The starting design was a nanobody of 125 residues, modelled against the FeS cluster biogenesis domain-containing protein from Eubacterium ventriosum. It lay across a sheet of the target and the edge of a neighbouring helix, touching them through its second and third binding loops, CDR2 and CDR3. Neither the structures nor the binding effects described here were measured; all were computed, and whether any of these designs binds in reality is unknown. Residues are numbered sequentially along each chain as shown.

Target sequence: MNIVEAKKLLDDAVKNERVVIFRLRNSSGKNLDVSFNGKITQVQVSENNITIYTTNEDDLVSFDYDYINGTNGKDYSKINFNTNDICLTVNIKH

Starting nanobody sequence: QVQLQESGGGLVQPGGSLRLSCAASGFTVSRNAVGWFRQAPGKEREFVAASIAPIGKTNYADSVKGRFTISTDNAKNTVYLQMNSLNSGDTAVYYCAAPGSFKTLRRDEDFYAYWGQGTQVTVSS

Predicted complex (target, then binder):
Amino acid sequence: MNIVEAKKLLDDAVKNERVVIFRLRNSSGKNLDVSFNGKITQVQVSENNITIYTTNEDDLVSFDYDYINGTNGKDYSKINFNTNDICLTVNIKH
Amino acid sequence: QVQLQESGGGLVQPGGSLRLSCAASGFTVSRNAVGWFRQAPGKEREFVAASIAPIGKTNYADSVKGRFTISTDNAKNTVYLQMNSLNSGDTAVYYCAAPGSFKTLRRDEDFYAYWGQGTQVTVSS
């Protein structure tokens, strides 16, 4: 999965008002493992950055990543935005 | 290494003003998020404000809206918290914090990885 494919999945989630679950964790999983959900309203891509707006402006997500992976499943799509130490996972519930 | 150092705390009269500084090293404030938290004696640390400089977005706790303002000086790599109309409820140690690669306006301190040592603000009664 690349950024073009990831943006298409996120834009589809905006259009269809889908529930999205954000999870932020480090590679060790010991010091950082937090999550929240919401409906996303806008997605902006810039050089190695993804910014995702939600219905609550206070819950916007902006993340600098090195690489992307993920899966496009029947019931869920999963997008991982990765750095050396930290991963932002976006689960899109269909 | 990300390091944050707060300064500018002190004693101020009710209704007075104070400007806190958060000097950053190891990251660039104009490309990142910074949050402010405060902790009064015997209380849990609470969210005050946050900003994401690259997208120009800010978030303020309800108790400080209209009185406190975040700003930045990119040349000095410093974030400011201008505090106006201070009252006794604003007495606390103030901390600046940064989430790192994850840029957030969230109020939950668990999203912030890097913390300064704090600066004391005392509003005299």

CDR3 supplied most of the interface. F102 sat among L24, V61, F63 and L88 of the target, and F111 lay against V34 and F36. Three basic residues faced target acids: K103 paired with D64, R106 with D59 and R107 with D58. The backbones of S101 and K103 hydrogen-bonded to those of D64 and S62. L105 rested on D58 and L60, while I52, I55, K57 and N59 of CDR2 reached L60 and D58. Each candidate below is compared with the template, meaning the best design up to that point.

The first candidate carried the substitution S101->R, at the start of the CDR3 contact region. Computed binding went up, and the candidate became the template. S101 had offered only its backbone bond to D64. R101 kept that bond, and its side chain added a hydrogen bond to the backbone of D64, a salt bridge with D66 and contact with F63 and T83. The salt bridge between R107 and D58 was lost, but a positive charge among acids probably outweighed it.

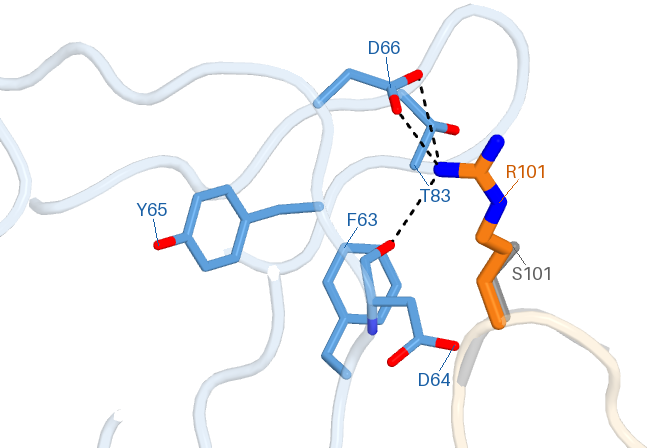
S101->R, with the old side chain in gray, the new one in orange and target residues F63, D64, Y65, D66 and T83 in blue. Only one of the repeated predictions is pictured each time, with dashes for its possible hydrogen bonds; the text follows the consensus of the predictions, so the two can differ.

Next came K103->N, in the middle of CDR3. This was predicted to destabilize the complex severely, and the template was kept. K103 had lain against S62, bonded to it through the backbone and formed a salt bridge with D64. With N103 the model gave no dependable placement, so no new contacts can be read. Asparagine is shorter and uncharged, so it could not have replaced the salt bridge, which may be part of the reason.

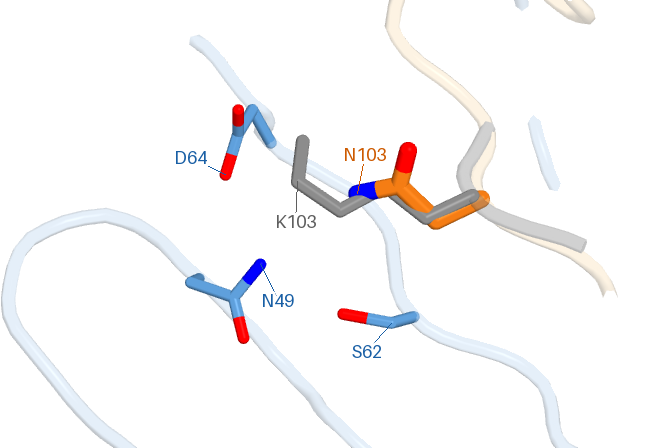
K103->N beside target residues N49, S62 and D64.

In another candidate, F102->I altered the aromatic residue that CDR3 points into the target's greasy patch. The complex was predicted to bind worse, so F102 stayed in the template. F102 had touched L24, F36, V61 and F63; I102 held on to all of these except F36. R101 also lost its contact with D64. Isoleucine is hydrophobic but smaller than phenylalanine, and it probably filled the patch less fully.

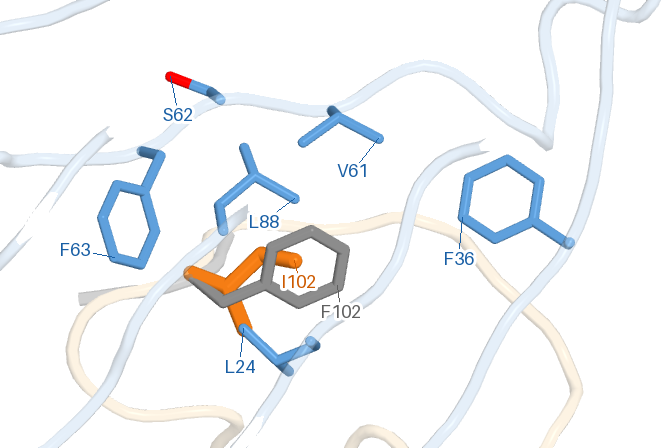
F102->I among target residues L24, F36, V61, S62, F63 and L88.

R106->N was then tried on the same template, at a CDR3 position facing the target's helix edge. The substitution was expected to hurt binding, and it was not carried forward. R106 had paired with D59 and covered part of F36, whereas N106 made only slight contact with D58 and D59. F102 gained contact with L88, evidently too little to compensate. The likeliest cause is the loss of a long, positively charged side chain beside acids.

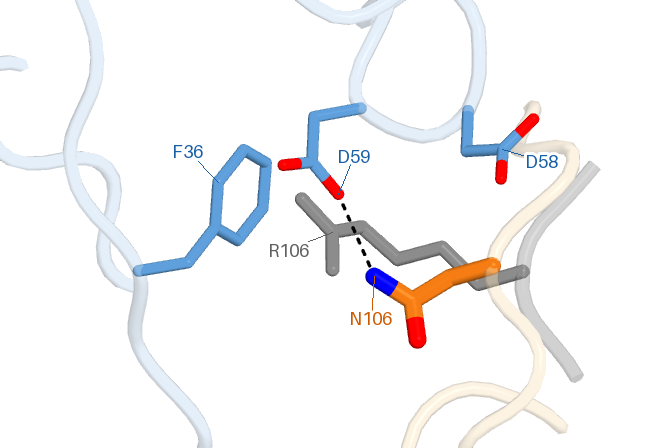
R106->N near target residues F36, D58 and D59.

Two substitutions were made together in the next candidate: R101->S, which restored the original serine, and D110->I, near the end of CDR3. Computed binding rose, and both entered the template. S101 gave up the salt bridge with D66 but kept the backbone bond to D64 and touched F63 and I86. D110 had done little more than graze L32, while I110 lay against L32 and V34. A hydrophobic side chain suits those two residues better than an acid does, but this candidate alone cannot show which substitution brought the gain.

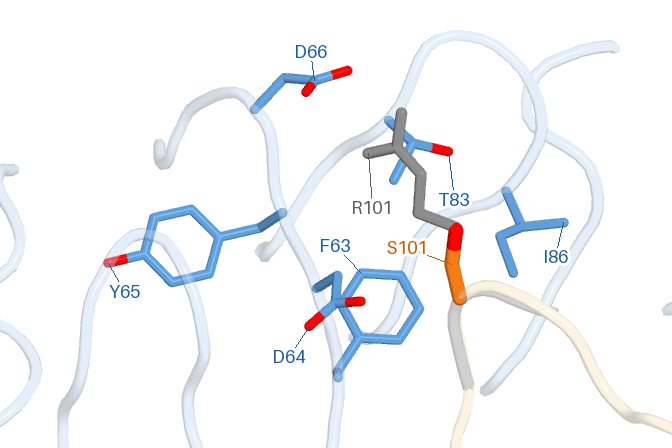
R101->S, from the candidate that also carried D110->I, with target residues F63, D64, Y65, D66, T83 and I86.

L105->K changed a CDR3 leucine that rested on D58. The candidate was predicted to bind far worse, and the template did not change. No reliable pose emerged for K105. A positive charge close to D58 and D59 might have been thought favorable, so charge does not account for the result; the contacts leave it unexplained.

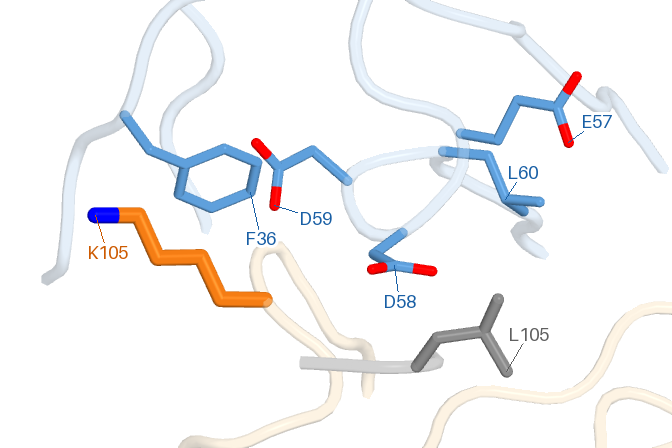
L105->K, laid onto the earlier design's pose, with target residues F36, E57, D58, D59 and L60.

With R106->I, the arginine facing D59 gave way to a hydrophobic residue. A large loss of computed binding followed, and R106 was retained. The arginine had touched F36, formed a salt bridge with D59 and hydrogen-bonded to that residue's backbone. The model could not place I106 with confidence. Isoleucine can neither pair with an acid nor form a side-chain hydrogen bond, which fits the outcome, as it fits the weaker showing of N106.

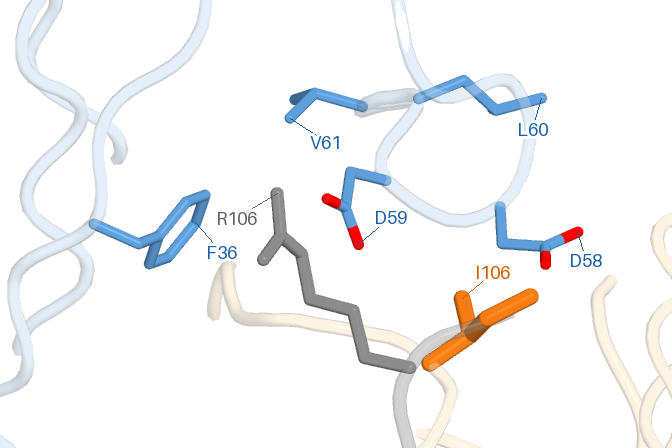
R106->I, laid onto the earlier design's pose, with target residues F36, D58, D59, L60 and V61.

A different replacement at position 105, L105->F, kept the side chain hydrophobic but made it aromatic and larger. It was predicted to destabilize the complex strongly, and the leucine stayed. Again no trustworthy pose was obtained, so the contacts cannot say why. Greasiness alone was evidently not enough at this position.

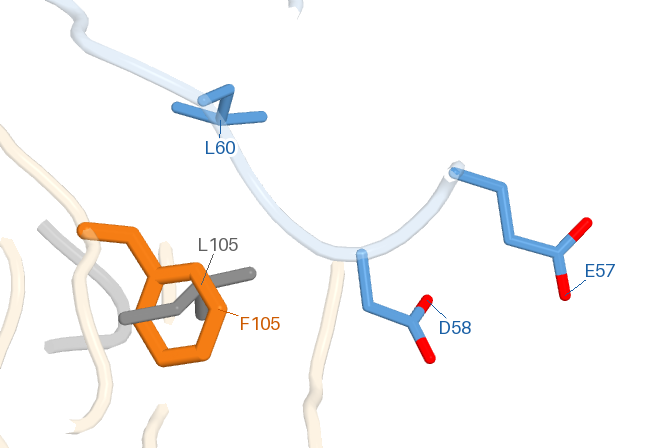
L105->F beside target residues E57, D58 and L60.

L105->R placed a longer, positively charged side chain at the same site. Computed binding fell sharply, and the template stood. The interface was once more not confidently modelled. As with lysine, nearness to target acids did not rescue the substitution, and no contact explains the failure.

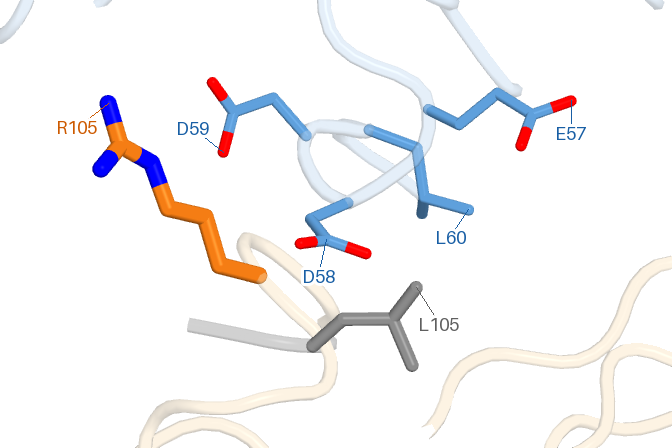
L105->R beside target residues E57, D58, D59 and L60.

S101->R was now made for a second time, on a template that carried I110. It was predicted to stabilize the complex and became part of the template. R101 regained its salt bridge with D66 and the side-chain hydrogen bond to the backbone of D64, kept the backbone bond there, and touched F63, T83 and I86. Arginine had thus helped in both settings, which suggests that I110, not S101, was behind the earlier paired gain.

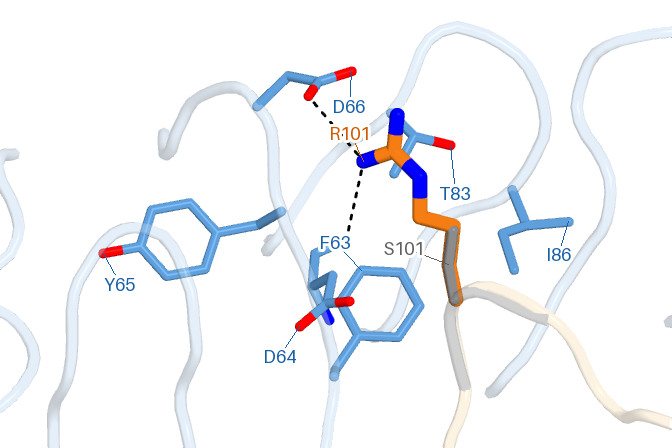
S101->R with target residues F63, D64, Y65, D66, T83 and I86.

R101->E reversed the charge at that position. The effect on computed binding was a steep drop, and the arginine was kept. E101 retained the backbone bond to D64 and some contact with T83, but the salt bridge with D66 was gone and the new side chain lay near D85, another acid. Repulsion between like charges is the probable reason.

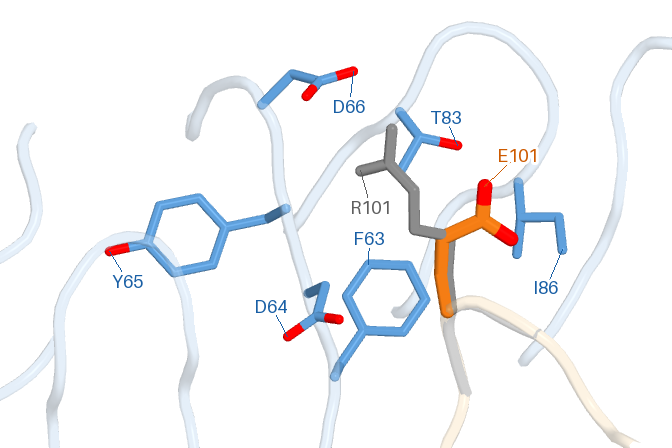
R101->E with target residues F63, D64, Y65, D66, T83 and I86.

F111->W exchanged one aromatic residue for a larger one near the end of CDR3. The candidate was expected to bind less well than the template, which was left as it was. W111 still met L24, V34 and F36, just as F111 had. Its neighbour I110, however, lost L32 and V34, perhaps because the bulkier ring disturbed the fit around it.

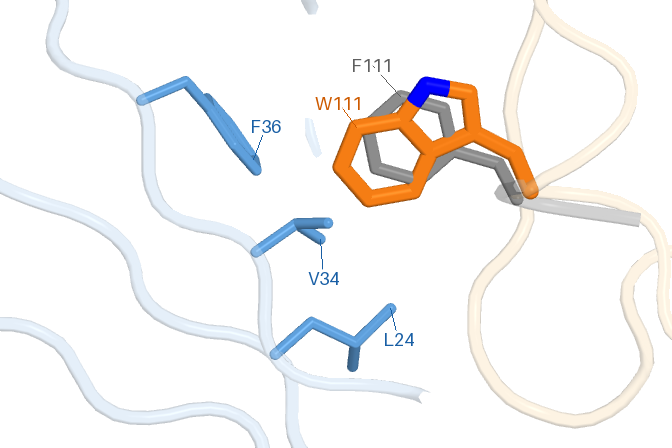
F111->W against target residues L24, V34 and F36.

F102->L tested another smaller hydrophobic residue in the greasy patch. Computed binding went down, and F102 remained. The phenylalanine had reached L24, F36, V61 and F63, but L102 touched only F63. As with isoleucine, a smaller side chain without a ring probably covered the patch less well.

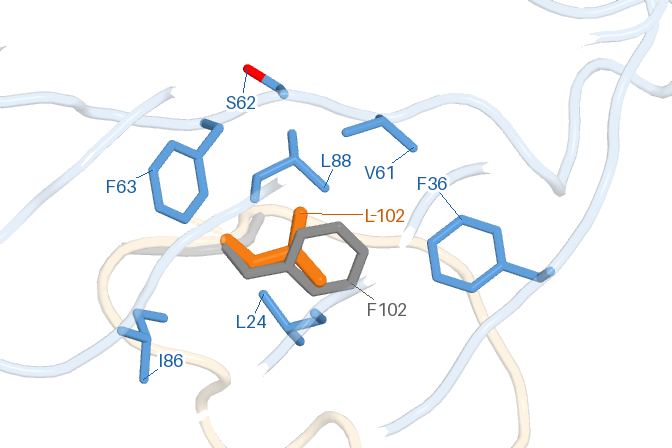
F102->L among target residues L24, F36, V61, S62, F63, I86 and L88.

K103->N was repeated on the newer template, with R101 and I110 both present. It was again predicted to bind far worse and was not adopted. The lysine's links to S62 and D64 were the same as before, and N103 once more had no dependable pose. The earlier inference, that a short, neutral side chain cannot stand in for the lysine, still fits.

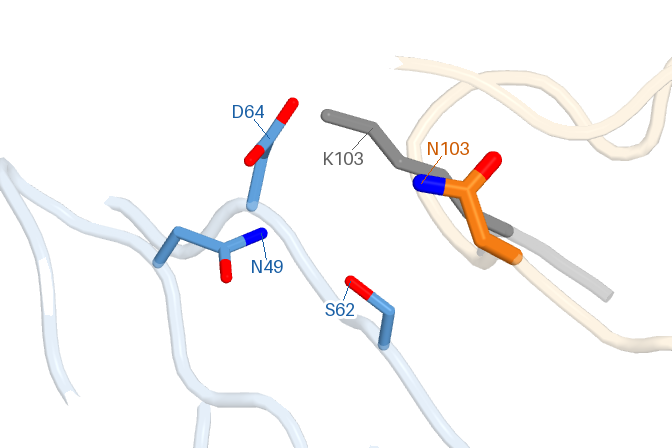
K103->N beside target residues N49, S62 and D64.

L105->F was also repeated on this template. A large loss was predicted here too, and L105 was retained. This time the contacts could be read: F105 touched both D58 and L60, while K57 in CDR2 lost its contact with L60. More contact by the new residue itself did not mean better binding; its larger ring may simply fit poorly.

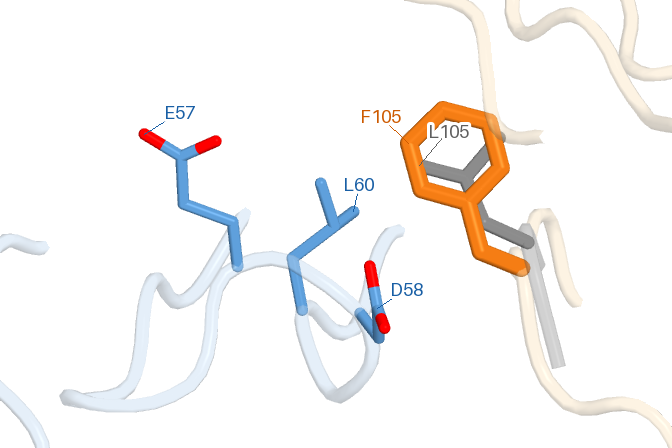
L105->F beside target residues E57, D58 and L60.

The next candidate combined P54->F in CDR2 with P99->Q early in CDR3. Together they were predicted to improve binding, and both were carried forward. P54 had made no steady contact, whereas F54 lay against N49. Neither P99 nor Q99 touched the target consistently. Elsewhere, I55 gained T51, K57 gained E57, and N59 exchanged its looser contact with D58 for a hydrogen bond, while R106 lost its hydrogen bond to the backbone of D59. The new contact makes F54 the likelier contributor, but the two substitutions were not separated.

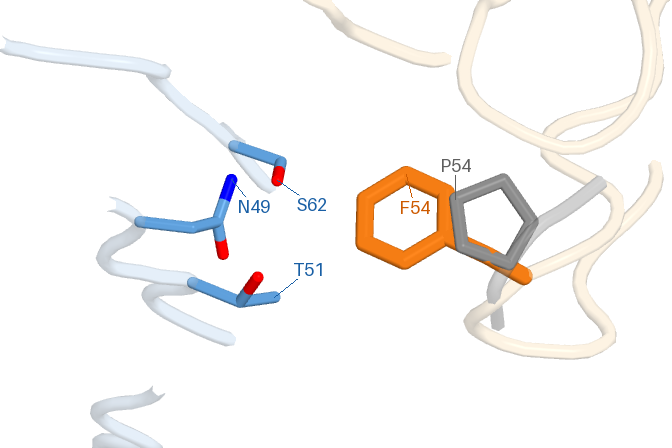
P54->F, from the candidate that also carried P99->Q, with target residues N49, T51 and S62.

L105->I swapped leucine for a residue of the same size but a different branching pattern. Even so, the complex was predicted to be much less stable, and the template was unchanged. L105 had touched D58 and L60 and bonded to D58 through the backbone. I105 lost that bond and made only faint contact with D58, D59 and L60, and CDR2 lost the contacts recently gained by I55, K57 and N59. The shape of leucine, beyond its hydrophobicity, appears to matter.

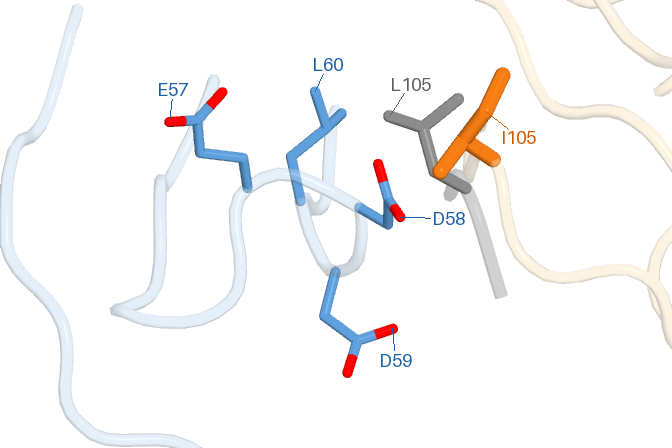
L105->I beside target residues E57, D58, D59 and L60.

F54->W enlarged the aromatic side chain in CDR2. Computed binding was essentially unchanged, and F54 stayed in the template. W54 met N49 as F54 had; N59 regained its contact with D58, but I55 lost T51. The modest exchange of contacts is consistent with the level result.

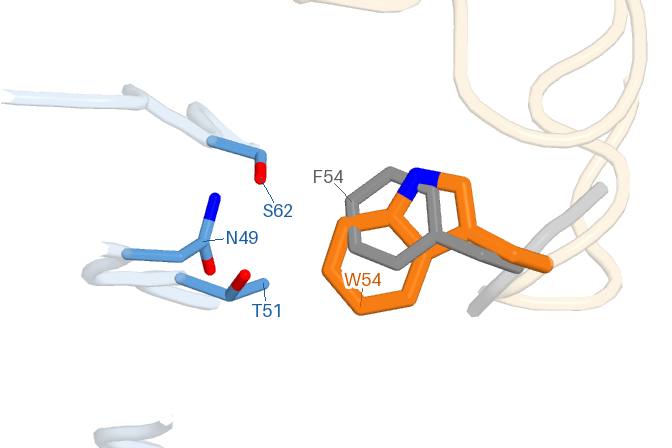
F54->W with target residues N49, T51 and S62.

The best design overall therefore carried S101->R, D110->I, P54->F and P99->Q, and it was predicted to bind far better than the starting nanobody.

Best design sequence: QVQLQESGGGLVQPGGSLRLSCAASGFTVSRNAVGWFRQAPGKEREFVAASIAFIGKTNYADSVKGRFTISTDNAKNTVYLQMNSLNSGDTAVYYCAAQGRFKTLRRDEIFYAYWGQGTQVTVSS

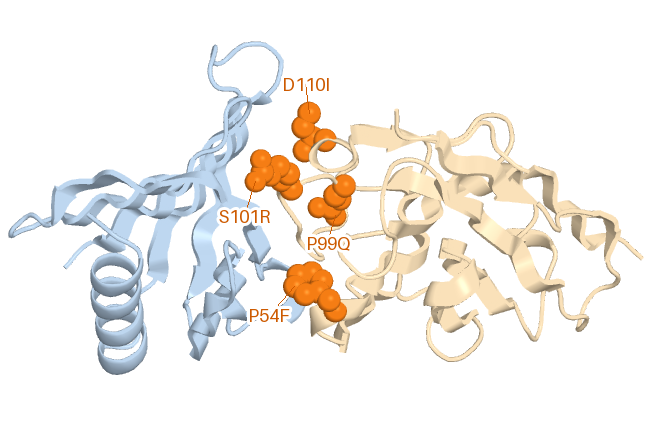
The whole modelled complex, with the target in pale blue, the nanobody in pale orange and the side chains that differ from the start as orange spheres.

For this target, the predictions favor a CDR3 that alternates between greasy and acidic ground. Position 102 calls for phenylalanine to fill the patch around L24, V61 and F63; isoleucine and leucine both fell short. Position 111 favored phenylalanine over tryptophan, and a hydrophobic residue at 110 probably helps against L32 and V34. Positive charge is favored at three places: arginine at 101 near D64 and D66, lysine at 103 beside D64, and arginine at 106 beside D59. Glutamate at 101, asparagine at 103, and asparagine or isoleucine at 106 are best avoided.

Position 105 was the least forgiving. Leucine outperformed lysine, arginine, phenylalanine and isoleucine, so neither added charge nor general hydrophobicity is a safe guide there. In CDR2, an aromatic residue at 54 appears useful beside N49, with phenylalanine and tryptophan nearly equal, though its benefit was never separated from that of Q99. I55, K57 and N59 add support around T51, E57, D58 and L60, but none of them was varied, so their individual worth remains open.